Engineer: The target is a heavy-metal-associated domain-containing protein from Sphingobacteriaceae: MDVLIFKTSVATPGQASRLQPLLSALADIKQYTFDLEDCDRVLRIVSSRIEPQTINHILRIAGFSCEELK

The starting binder is an antibody Fv: VH: EVQLVQSGAEVKKPGASVKVSCKASGYTQTYLSIHWVRQAPGQGLEWIGGIKEGKGFAFYRRKFQGRVTMTADTSTSTVYMELSSLRSEDTAVYYCARFDLRKNAFDYWGQGTLVTVSS VL: DVQVTQSPSSLSASVGDRVTITCRSSESLTGYSNNNYASWYLHKPGKAPQLLIYETSNRASGVPDRFSGSGSGTDFTLTISSLQPEDFATYYCQQNHNSRTTFGQGTKVEIK

The predicted pose of the binder on its target:
Amino acid sequence: MDVLIFKTSVATPGQASRLQPLLSALADIKQYTFDLEDCDRVLRIVSSRIEPQTINHILRIAGFSCEELK
Amino acid sequence: EVQLVQSGAEVKKPGASVKVSCKASGYTQTYLSIHWVRQAPGQGLEWIGGIKEGKGFAFYRRKFQGRVTMTADTSTSTVYMELSSLRSEDTAVYYCARFDLRKNAFDYWGQGTLVTVSS
Amino acid sequence: DVQVTQSPSSLSASVGDRVTITCRSSESLTGYSNNNYASWYLHKPGKAPQLLIYETSNRASGVPDRFSGSGSGTDFTLTISSLQPEDFATYYCQQNHNSRTTFGQGTKVEIK
């Protein structure tokens, strides 16, 4: 399992809810968590083999910025 | 080797303030933060708040909002917790601990600082 | 206002016993996360807390195999399969909700 941490522009519960179906459709994602109070609006992903660019693509299509924090 | 080293014990009177320091081995990753947790005599662990040192972003348990301030000095890799308007109930051992978002847990802890508030 | 409750508050046990401690949160995560998680700590008087289990079931470095964690939803469990003399301590569960951390009230494991 890999843990991926992203800085995002997702700031509200409504925005996070809009992403839920997209993230839930990916079987390789075992866990995801939005921290809307964090100064980086962190999205935490636990996955078996998801590439960071897949997460970047999903958020970008939905209209949000996304940058992996390494 | 990761080490968190805290300042020494403090004795304070009610109404005063205390500032405890925590020197952490230089960390700059944005998924790491330093938090403060206390244990009063006969009580469990109580989370106070945390700070992202590199961002200077602090966040507090609502109970302590208005009485606690957390700051960081990145040049010395030191974070501080200041608790004001002290009461006897604030007598406790105060720990700093590193939170690792990749683990979702506190993986390293300071040795603790006893703060005694008495008349 | 998330509450985290451990059960039992204390227990007496002998070396070799199997010990089970539970941790329950007052809220489940929806919309922000697809699951909950818990971490577990051992704490002895005069020492700093020590991480045992993170992310529900992962043992921290150097933690013996007798410690295991499980759970989902709002209910999480720490199990010590065969209690050793050094395991008499107070155990805490921890959960995060956003940037905010909550500890359970603790479970004291005492020698019988």
């Amino acid at each position: 399992m890999d843990v991926l941490i992203f800085k995002t522009s997702v700031a509200t519960p409504g925005q996070a809810s809009r992403l839920q179906p997209l993230l839930s459709a990916l079987a390789d994602i075992k866990q995801y968590t939005f921290d809307l109070e964090d100064c980086d609006r962190v999205l935490r992903i636990v996955s078996s083999r998801i590439e960071p660019q897949t997460i970047n693509h999903i958020l970008r299509i939905a209209g949000f910025s996304c940058e992996e924090l390494k | 080797e990761v080490q968190l080293v805290q300042s020494g014990a403090e004795v304070k009177k009610p109404g005063a303030s205390v500032k405890v320091s925590c020197k952490a081995s230089g960390y700059t990753q944005t998924y790491l933060s330093i938090h403060w947790v206390r244990q009063a005599p006969g009580q469990g662990l109580e989370w106070i708040g945390g700070i992202k040192e590199g961002k200077g972003f602090a966040f507090y348990r609502r109970k302590f909002q208005g009485r606690v301030t957390m700051t960081a000095d990145t040049s010395t890799s030191t974070v501080y917790m200041e608790l004001s308007s002290l009461r006897s109930e604030d007598t406790a051992v105060y720990y700093c601990a590193r939170f690792d978002l990749r683990k979702n847990a506190f993986d390293y802890w300071g040795q603790g600082t006893l703060v005694t508030v008495s008349s | 206002d998330v509450q985290v409750t451990q059960s039992p508050s204390s227990l007496s046990a002998s070396v070799g016993d199997r010990v089970t401690i539970t941790c329950r949160s007052s809220e489940s995560l929806t919309g922000y996360s697809n699951n909950n998680y818990a971490s577990w700590y051992l704490h002895k008087p005069g020492k700093a807390p020590q991480l045992l289990i993170y992310e529900t079931s992962n043992r921290a470095s150097g933690v013996p195999d007798r410690f295991s964690g499980s759970g989902s939803g709002t209910d999480f469990t720490l199990t010590i399969s065969s209690l050793q003399p050094e395991d008499f301590a107070t155990y805490y569960c921890q959960q995060n909700h956003n940037s905010r951390t909550t500890f359970g009230q603790g479970t004291k494991v005492e020698i019988k």

How does it sit?

Analyst: Every structure and binding effect here is computed, and none is measured. Numbering is sequential along each chain; binder residues carry HC or LC for heavy or light chain, and the rest are the target's.

CDR-H3 lies over Val3, Ile5, Val42 and Arg44, while CDR-L1 pairs with the target strand at Tyr32 and Phe34. Basic side chains from CDR-H2 and CDR-L3 meet an acidic loop bearing Glu37, Asp38 and Asp40. This design is our template, the running best.

Engineer: HC Phe57 rests against Asp38 and Cys39. What does HC p.Phe57Tyr do?

Analyst: It is predicted to be tolerated, and the template stays. Tyrosine keeps Cys39 and trades the Asp38 contact for a hydrogen bond to the Glu37 backbone, apparently an even exchange.

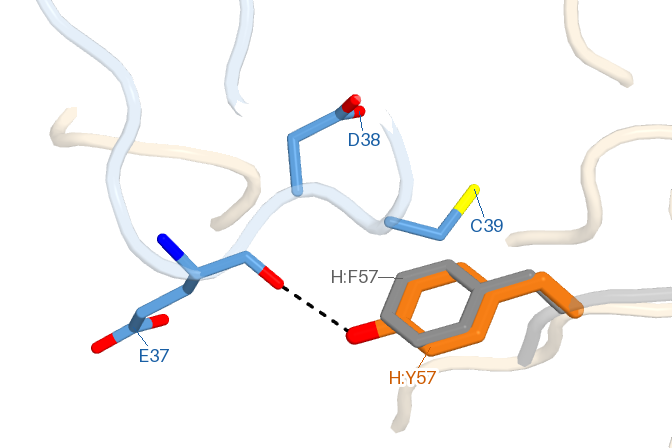
HC p.Phe57Tyr beside Glu37, Asp38 and Cys39, with the old side chain gray, the new one orange and target residues blue. Here and below, any dashes link polar atoms that lie close in one sampled model; the text goes by what most predictions agree on, which may be fewer bonds.

Engineer: And HC p.Arg102Gly/LC p.Arg100Lys? The HC arginine touches Val3 and hydrogen-bonds to its backbone; the LC arginine salt-bridges Glu37.

Analyst: Predicted affinity falls. Glycine retains a backbone bond to Arg44 but loses Val3, and lysine hardly reaches Glu37. Either loss could be responsible.

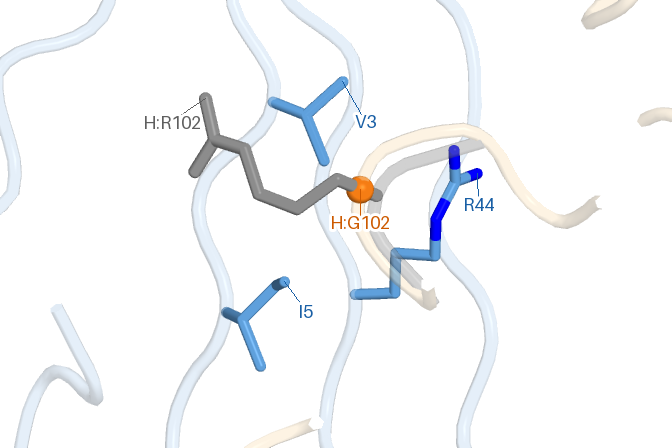
HC p.Arg102Gly with Val3, Ile5 and Arg44.

Engineer: What about HC p.Lys103Arg/LC p.Tyr32Trp? The lysine grazes Arg44, and the tyrosine leans on Pro13 and Leu36.

Analyst: Predicted affinity holds level, so neither is kept. Arginine remains peripheral, while tryptophan spreads onto Phe34 and the helix at Ala16, Ser17 and Gln20. Covering more surface brings no evident benefit here.

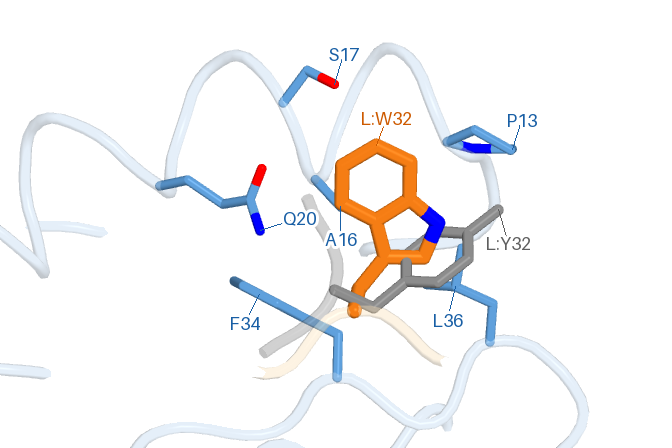
LC p.Tyr32Trp with Pro13, Ala16, Ser17, Gln20, Phe34 and Leu36.

Engineer: And removing that same tyrosine's hydroxyl, with LC p.Tyr32Phe?

Analyst: Predicted binding is about the same, and the template stands. The Pro13 and Leu36 contacts and a backbone bond to Phe34 persist, suggesting the hydroxyl is dispensable.

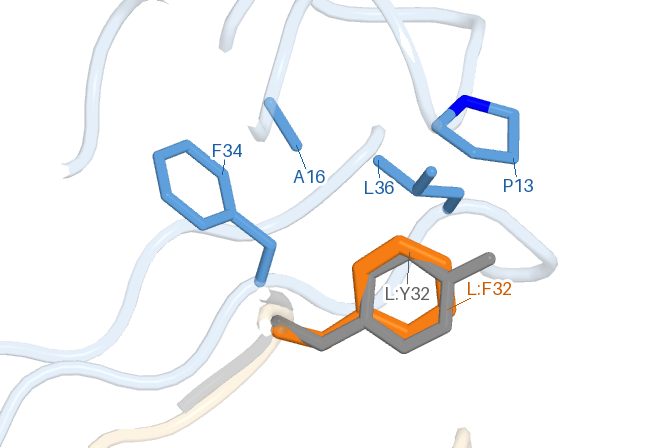
LC p.Tyr32Phe with Pro13, Ala16, Phe34 and Leu36.

Engineer: HC Lys55 touches Cys39 and salt-bridges Asp40, close to Lys7; LC Asn98 contacts Glu37. How does HC p.Lys55Val/LC p.Asn98Asp fare?

Analyst: It is predicted to bind more weakly. Valine removes the like-charge pairing with Lys7 but forfeits the salt bridge, and aspartate puts negative charge near Asp35 and Glu37. Both plausibly suit this acidic patch poorly.

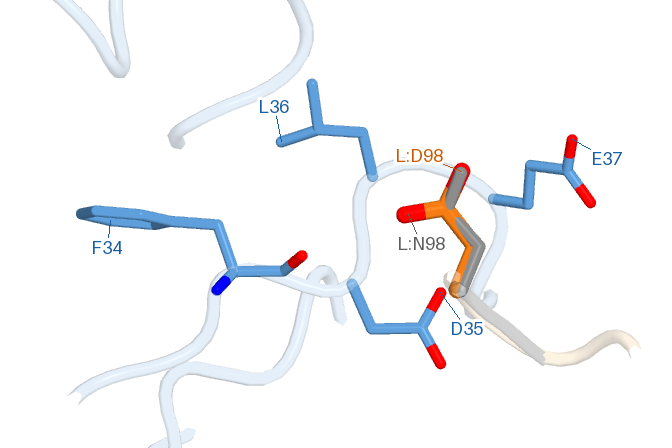
LC p.Asn98Asp with Phe34, Asp35, Leu36 and Glu37.

Engineer: What of HC p.Lys52Tyr/HC p.Phe57Tyr? The lysine bridges Asp38 and Asp40, and the phenylalanine meets Asp38 and Cys39.

Analyst: The pair is predicted to impair binding. The pose shifts, placing HC Tyr52 against Val3, Ile5 and Arg44, and HC Tyr57 against Ile5, Val42 and Leu69. Since HC p.Phe57Tyr alone is neutral, the lost salt bridges are the likelier cause.

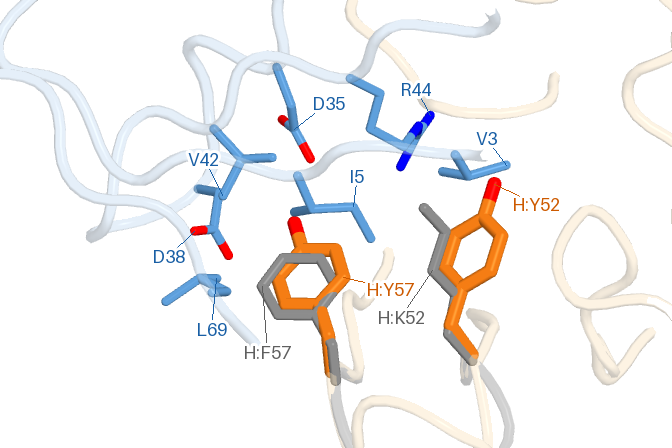
HC p.Lys52Tyr/HC p.Phe57Tyr near Val3, Ile5, Val42, Arg44 and Leu69, with the old binder laid onto the new pose.

Engineer: This round is HC p.Leu101Trp/LC p.Asn98Tyr. The leucine nestles among Ile5, Val42 and Arg44; the asparagine contacts Glu37.

Analyst: It is predicted to be damaging. Tryptophan keeps Ile5 and Val42 but rests against Asp35 instead of Arg44, and tyrosine only skims the target. Either ring may be too bulky.

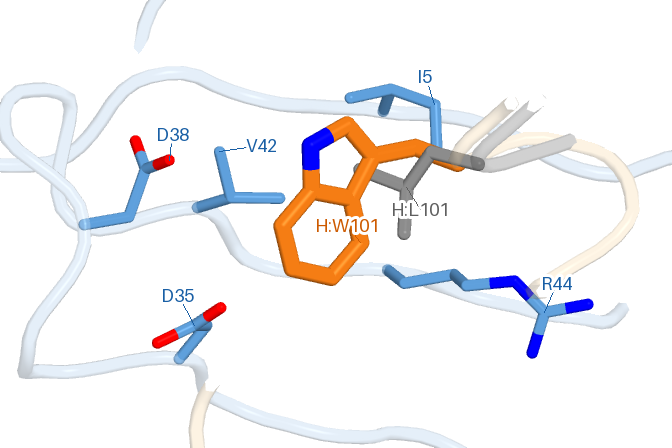
HC p.Leu101Trp with Ile5, Asp35, Asp38, Val42 and Arg44.

Engineer: And HC p.Leu101Tyr/LC p.Ser33Asp? That replaces the same leucine, plus a serine hydrogen-bonded to Thr33 and the target's Tyr32 backbone.

Analyst: Predicted affinity drops. Tyrosine gains hydrogen bonds to Asp35 and Asp38, but the serine's bonds vanish, as do CDR-L1's backbone pairings with target Tyr32 and Phe34. Disturbing that strand may outweigh the gains, though neither swap is isolated.

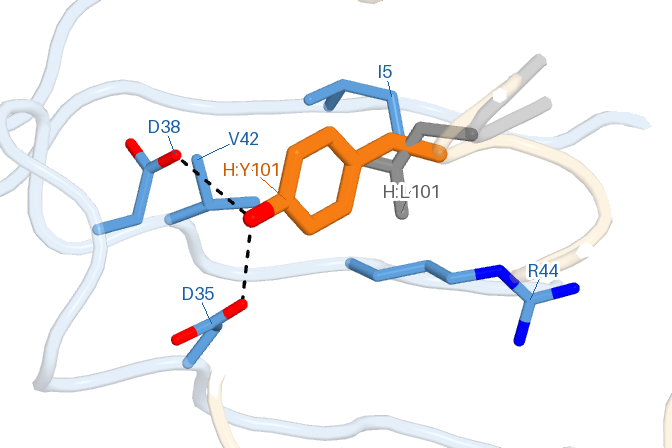
HC p.Leu101Tyr with Ile5, Asp35, Asp38, Val42 and Arg44.

Engineer: HC Arg102 holds Val3, and LC Tyr37 brushes Thr33. What happens with HC p.Arg102Asp/LC p.Tyr37Asn?

Analyst: Predicted affinity falls sharply. No reliable placement emerges, so there are no new contacts to interpret. Aspartate's side chain cannot donate arginine's hydrogen bond, which may contribute.

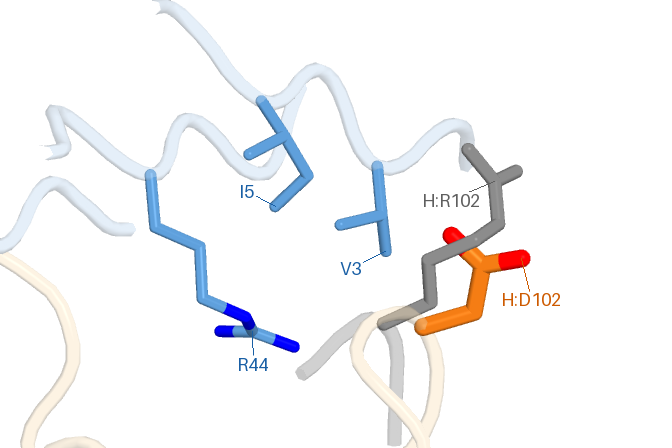
HC p.Arg102Asp laid onto the template's pose, near Val3, Ile5 and Arg44.

Engineer: How about LC p.Asn35Thr, where the asparagine lies against Gln31?

Analyst: The swap is predicted to be tolerated, without displacing the template. Threonine, also small and polar, keeps that contact.

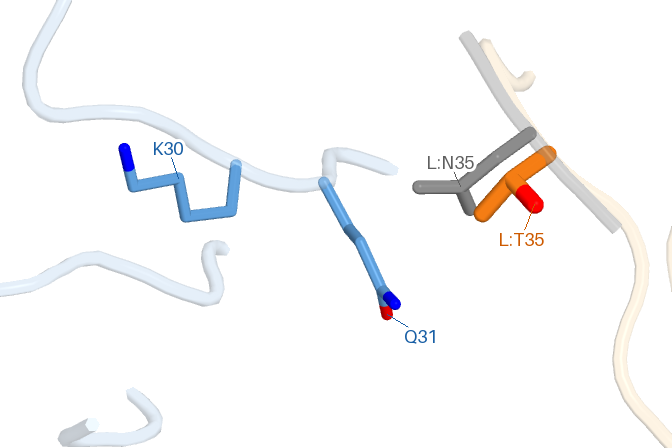
LC p.Asn35Thr with Lys30 and Gln31.

Engineer: And HC p.Thr30Asp/HC p.Asn104Gly? The threonine scarcely meets Leu69, and the asparagine rests on Arg44.

Analyst: Predicted binding hardly moves, and the template stays. Aspartate settles against Leu69, while glycine largely releases Arg44. LC Tyr37 now contacts that arginine, perhaps compensating.

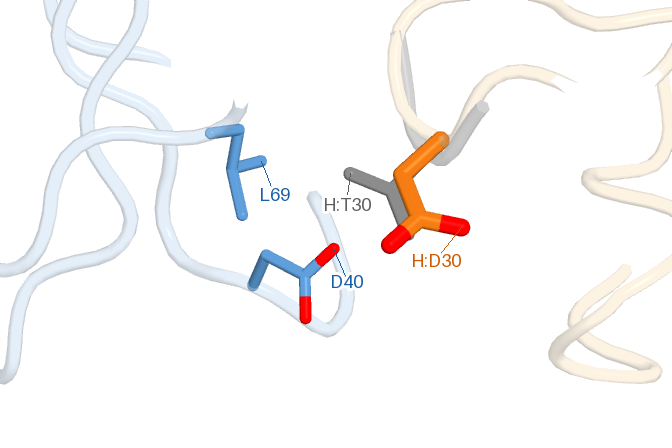
HC p.Thr30Asp with Asp40 and Leu69.

Engineer: What if that asparagine beside Arg44 grows instead, with HC p.Asn104Trp?

Analyst: Predicted affinity is again level, so it is not kept. Tryptophan reaches Thr33 as well as Arg44, but losses elsewhere, including HC Tyr31 against Ile5, may cancel the gain.

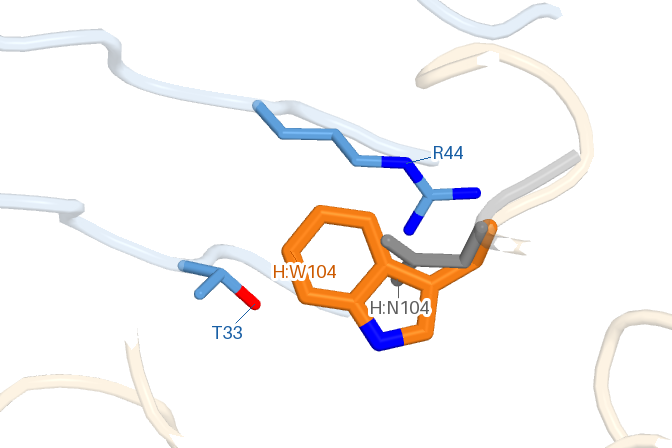
HC p.Asn104Trp with Thr33 and Arg44.

Engineer: What does HC p.Arg102Lys do, given the arginine's bonds to Val3 and Arg44?

Analyst: It is predicted to improve binding and becomes the template. Lysine keeps both bonds and adds contact with Ile5, while HC Thr30 gains hydrogen bonds to the Lys70 backbone. The slimmer cation probably fits this hydrophobic strand surface better.

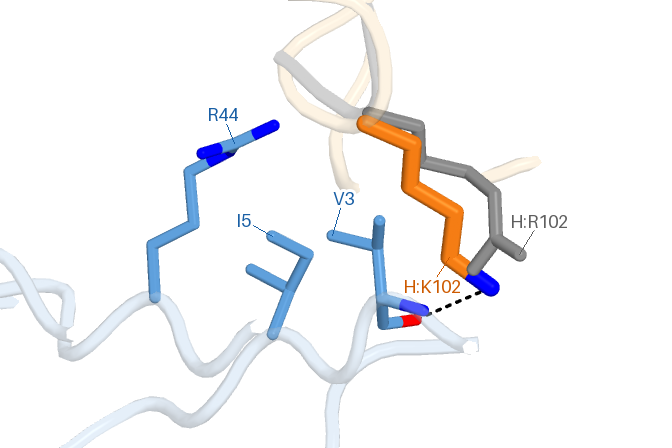
HC p.Arg102Lys with Val3, Ile5 and Arg44.

Engineer: And HC p.Glu53Pro/HC p.Asn104Leu? The glutamate has no lasting target contact; the asparagine lies on Arg44.

Analyst: Predicted affinity rises, and both join the template. Proline makes no steady contact either, and leucine still lies on Arg44, so the contacts don't explain it. Proline might stiffen CDR-H2, or leucine might suit the arginine's aliphatic stem.

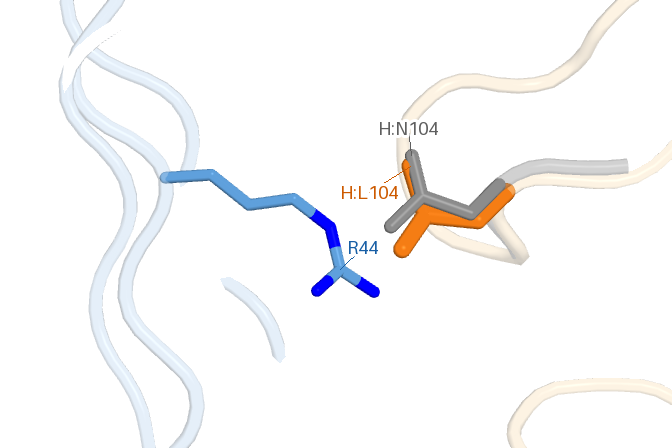
HC p.Asn104Leu with Arg44.

Engineer: LC Glu55 salt-bridges Arg44, and LC Arg100 salt-bridges Glu37. What about LC p.Glu55Arg/LC p.Arg100Gly?

Analyst: That is predicted to be severely damaging, and the complex cannot be modelled with confidence. Presumably both bridges are lost, and the new arginine may repel Arg44.

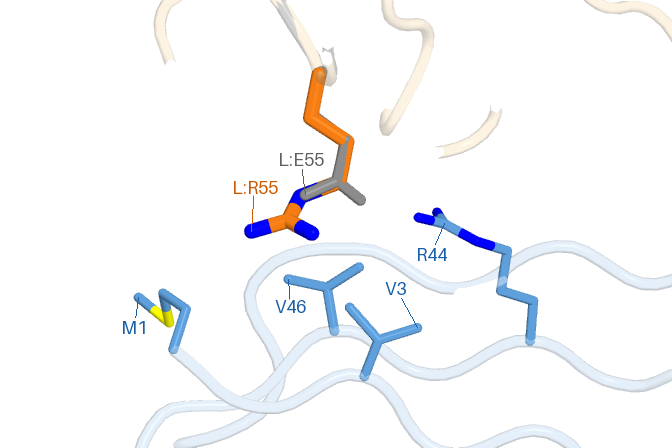
LC p.Glu55Arg laid onto the template's pose, near Met1, Val3, Arg44 and Val46.

Engineer: And LC p.Glu55Asp/LC p.Ser99Tyr? That changes the same partner of Arg44, plus a serine hydrogen-bonded to Asp35.

Analyst: The variant is predicted to bind more weakly. Aspartate keeps the bridge, while tyrosine lies against Asp35 and Asp38, retaining the backbone bond but losing serine's side-chain bond. LC Tyr32 also loses some packing. The bulkier ring or the shorter acid could be responsible.

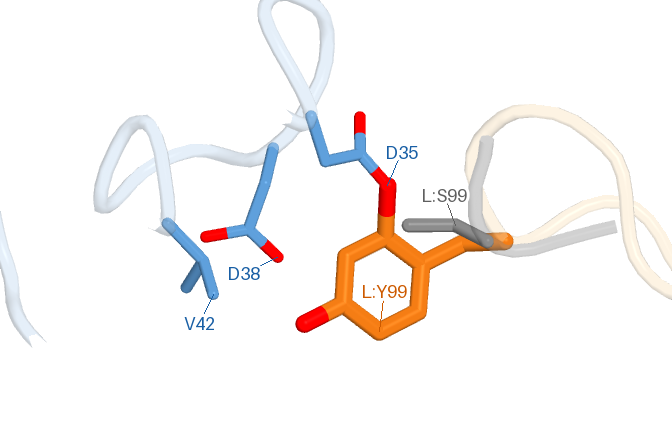
LC p.Ser99Tyr with Asp35, Asp38 and Val42.

Engineer: How does LC p.Asn35Thr/LC p.Tyr37Leu fare? In this template the asparagine's backbone bonds to Gln31, which the tyrosine also touches.

Analyst: It is predicted to be advantageous, and both are carried forward. Threonine rests against Gln31, while leucine only grazes Gln31 and Arg44, so the contacts offer little explanation. The threonine alone is neutral on the starting template, which hints at the leucine or the combination.

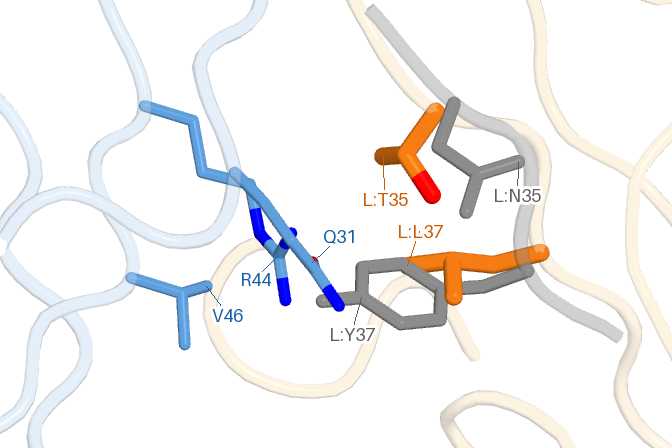
LC p.Asn35Thr/LC p.Tyr37Leu with Gln31, Arg44 and Val46.

Engineer: Which design comes out best overall?

Analyst: The one carrying HC p.Glu53Pro/HC p.Arg102Lys/HC p.Asn104Leu/LC p.Asn35Thr/LC p.Tyr37Leu. Its interface is confidently modelled, and it is predicted to bind far more tightly than the start: VH: EVQLVQSGAEVKKPGASVKVSCKASGYTQTYLSIHWVRQAPGQGLEWIGGIKPGKGFAFYRRKFQGRVTMTADTSTSTVYMELSSLRSEDTAVYYCARFDLKKLAFDYWGQGTLVTVSS VL: DVQVTQSPSSLSASVGDRVTITCRSSESLTGYSNTNLASWYLHKPGKAPQLLIYETSNRASGVPDRFSGSGSGTDFTLTISSLQPEDFATYYCQQNHNSRTTFGQGTKVEIK

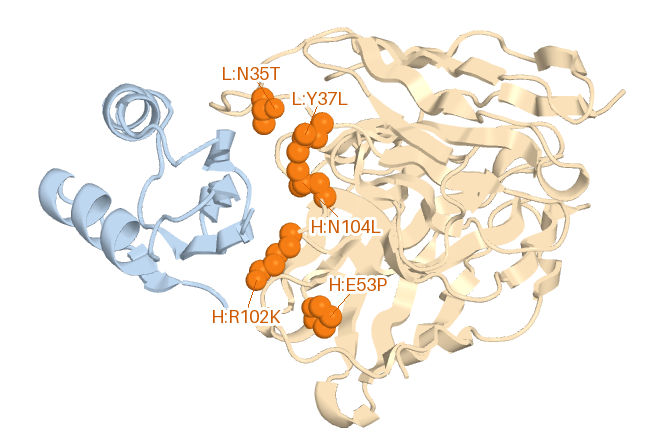
The final complex, with the target pale blue, the binder pale orange and side chains that differ from the start as orange spheres.

Engineer: So what does this target want from a binder?

Analyst: The predictions favor complementary charges: HC Lys52, HC Lys55 and LC Arg100 along the acidic loop, and LC Glu55 opposite Arg44. Over Val3, Ile5 and Val42, they favor HC Leu101 and HC Lys102, the latter being the only gain traced to a single swap.

They also favor small hydrogen-bonding residues at LC Ser33 and LC Ser99, with LC Tyr32 and LC Asn34 pairing against the target strand. Other aromatics can replace LC Tyr32, and HC position 104 accepts very different sizes. HC Pro53 with HC Leu104, and LC Thr35 with LC Leu37, are favored as pairs.

The warnings all come from paired swaps, so they are less certain individually: avoid removing salt bridges, adding acid beside Asp35 and Glu37, putting large rings at HC position 101, stripping the cation from HC position 102, or disrupting CDR-L1's backbone pairing.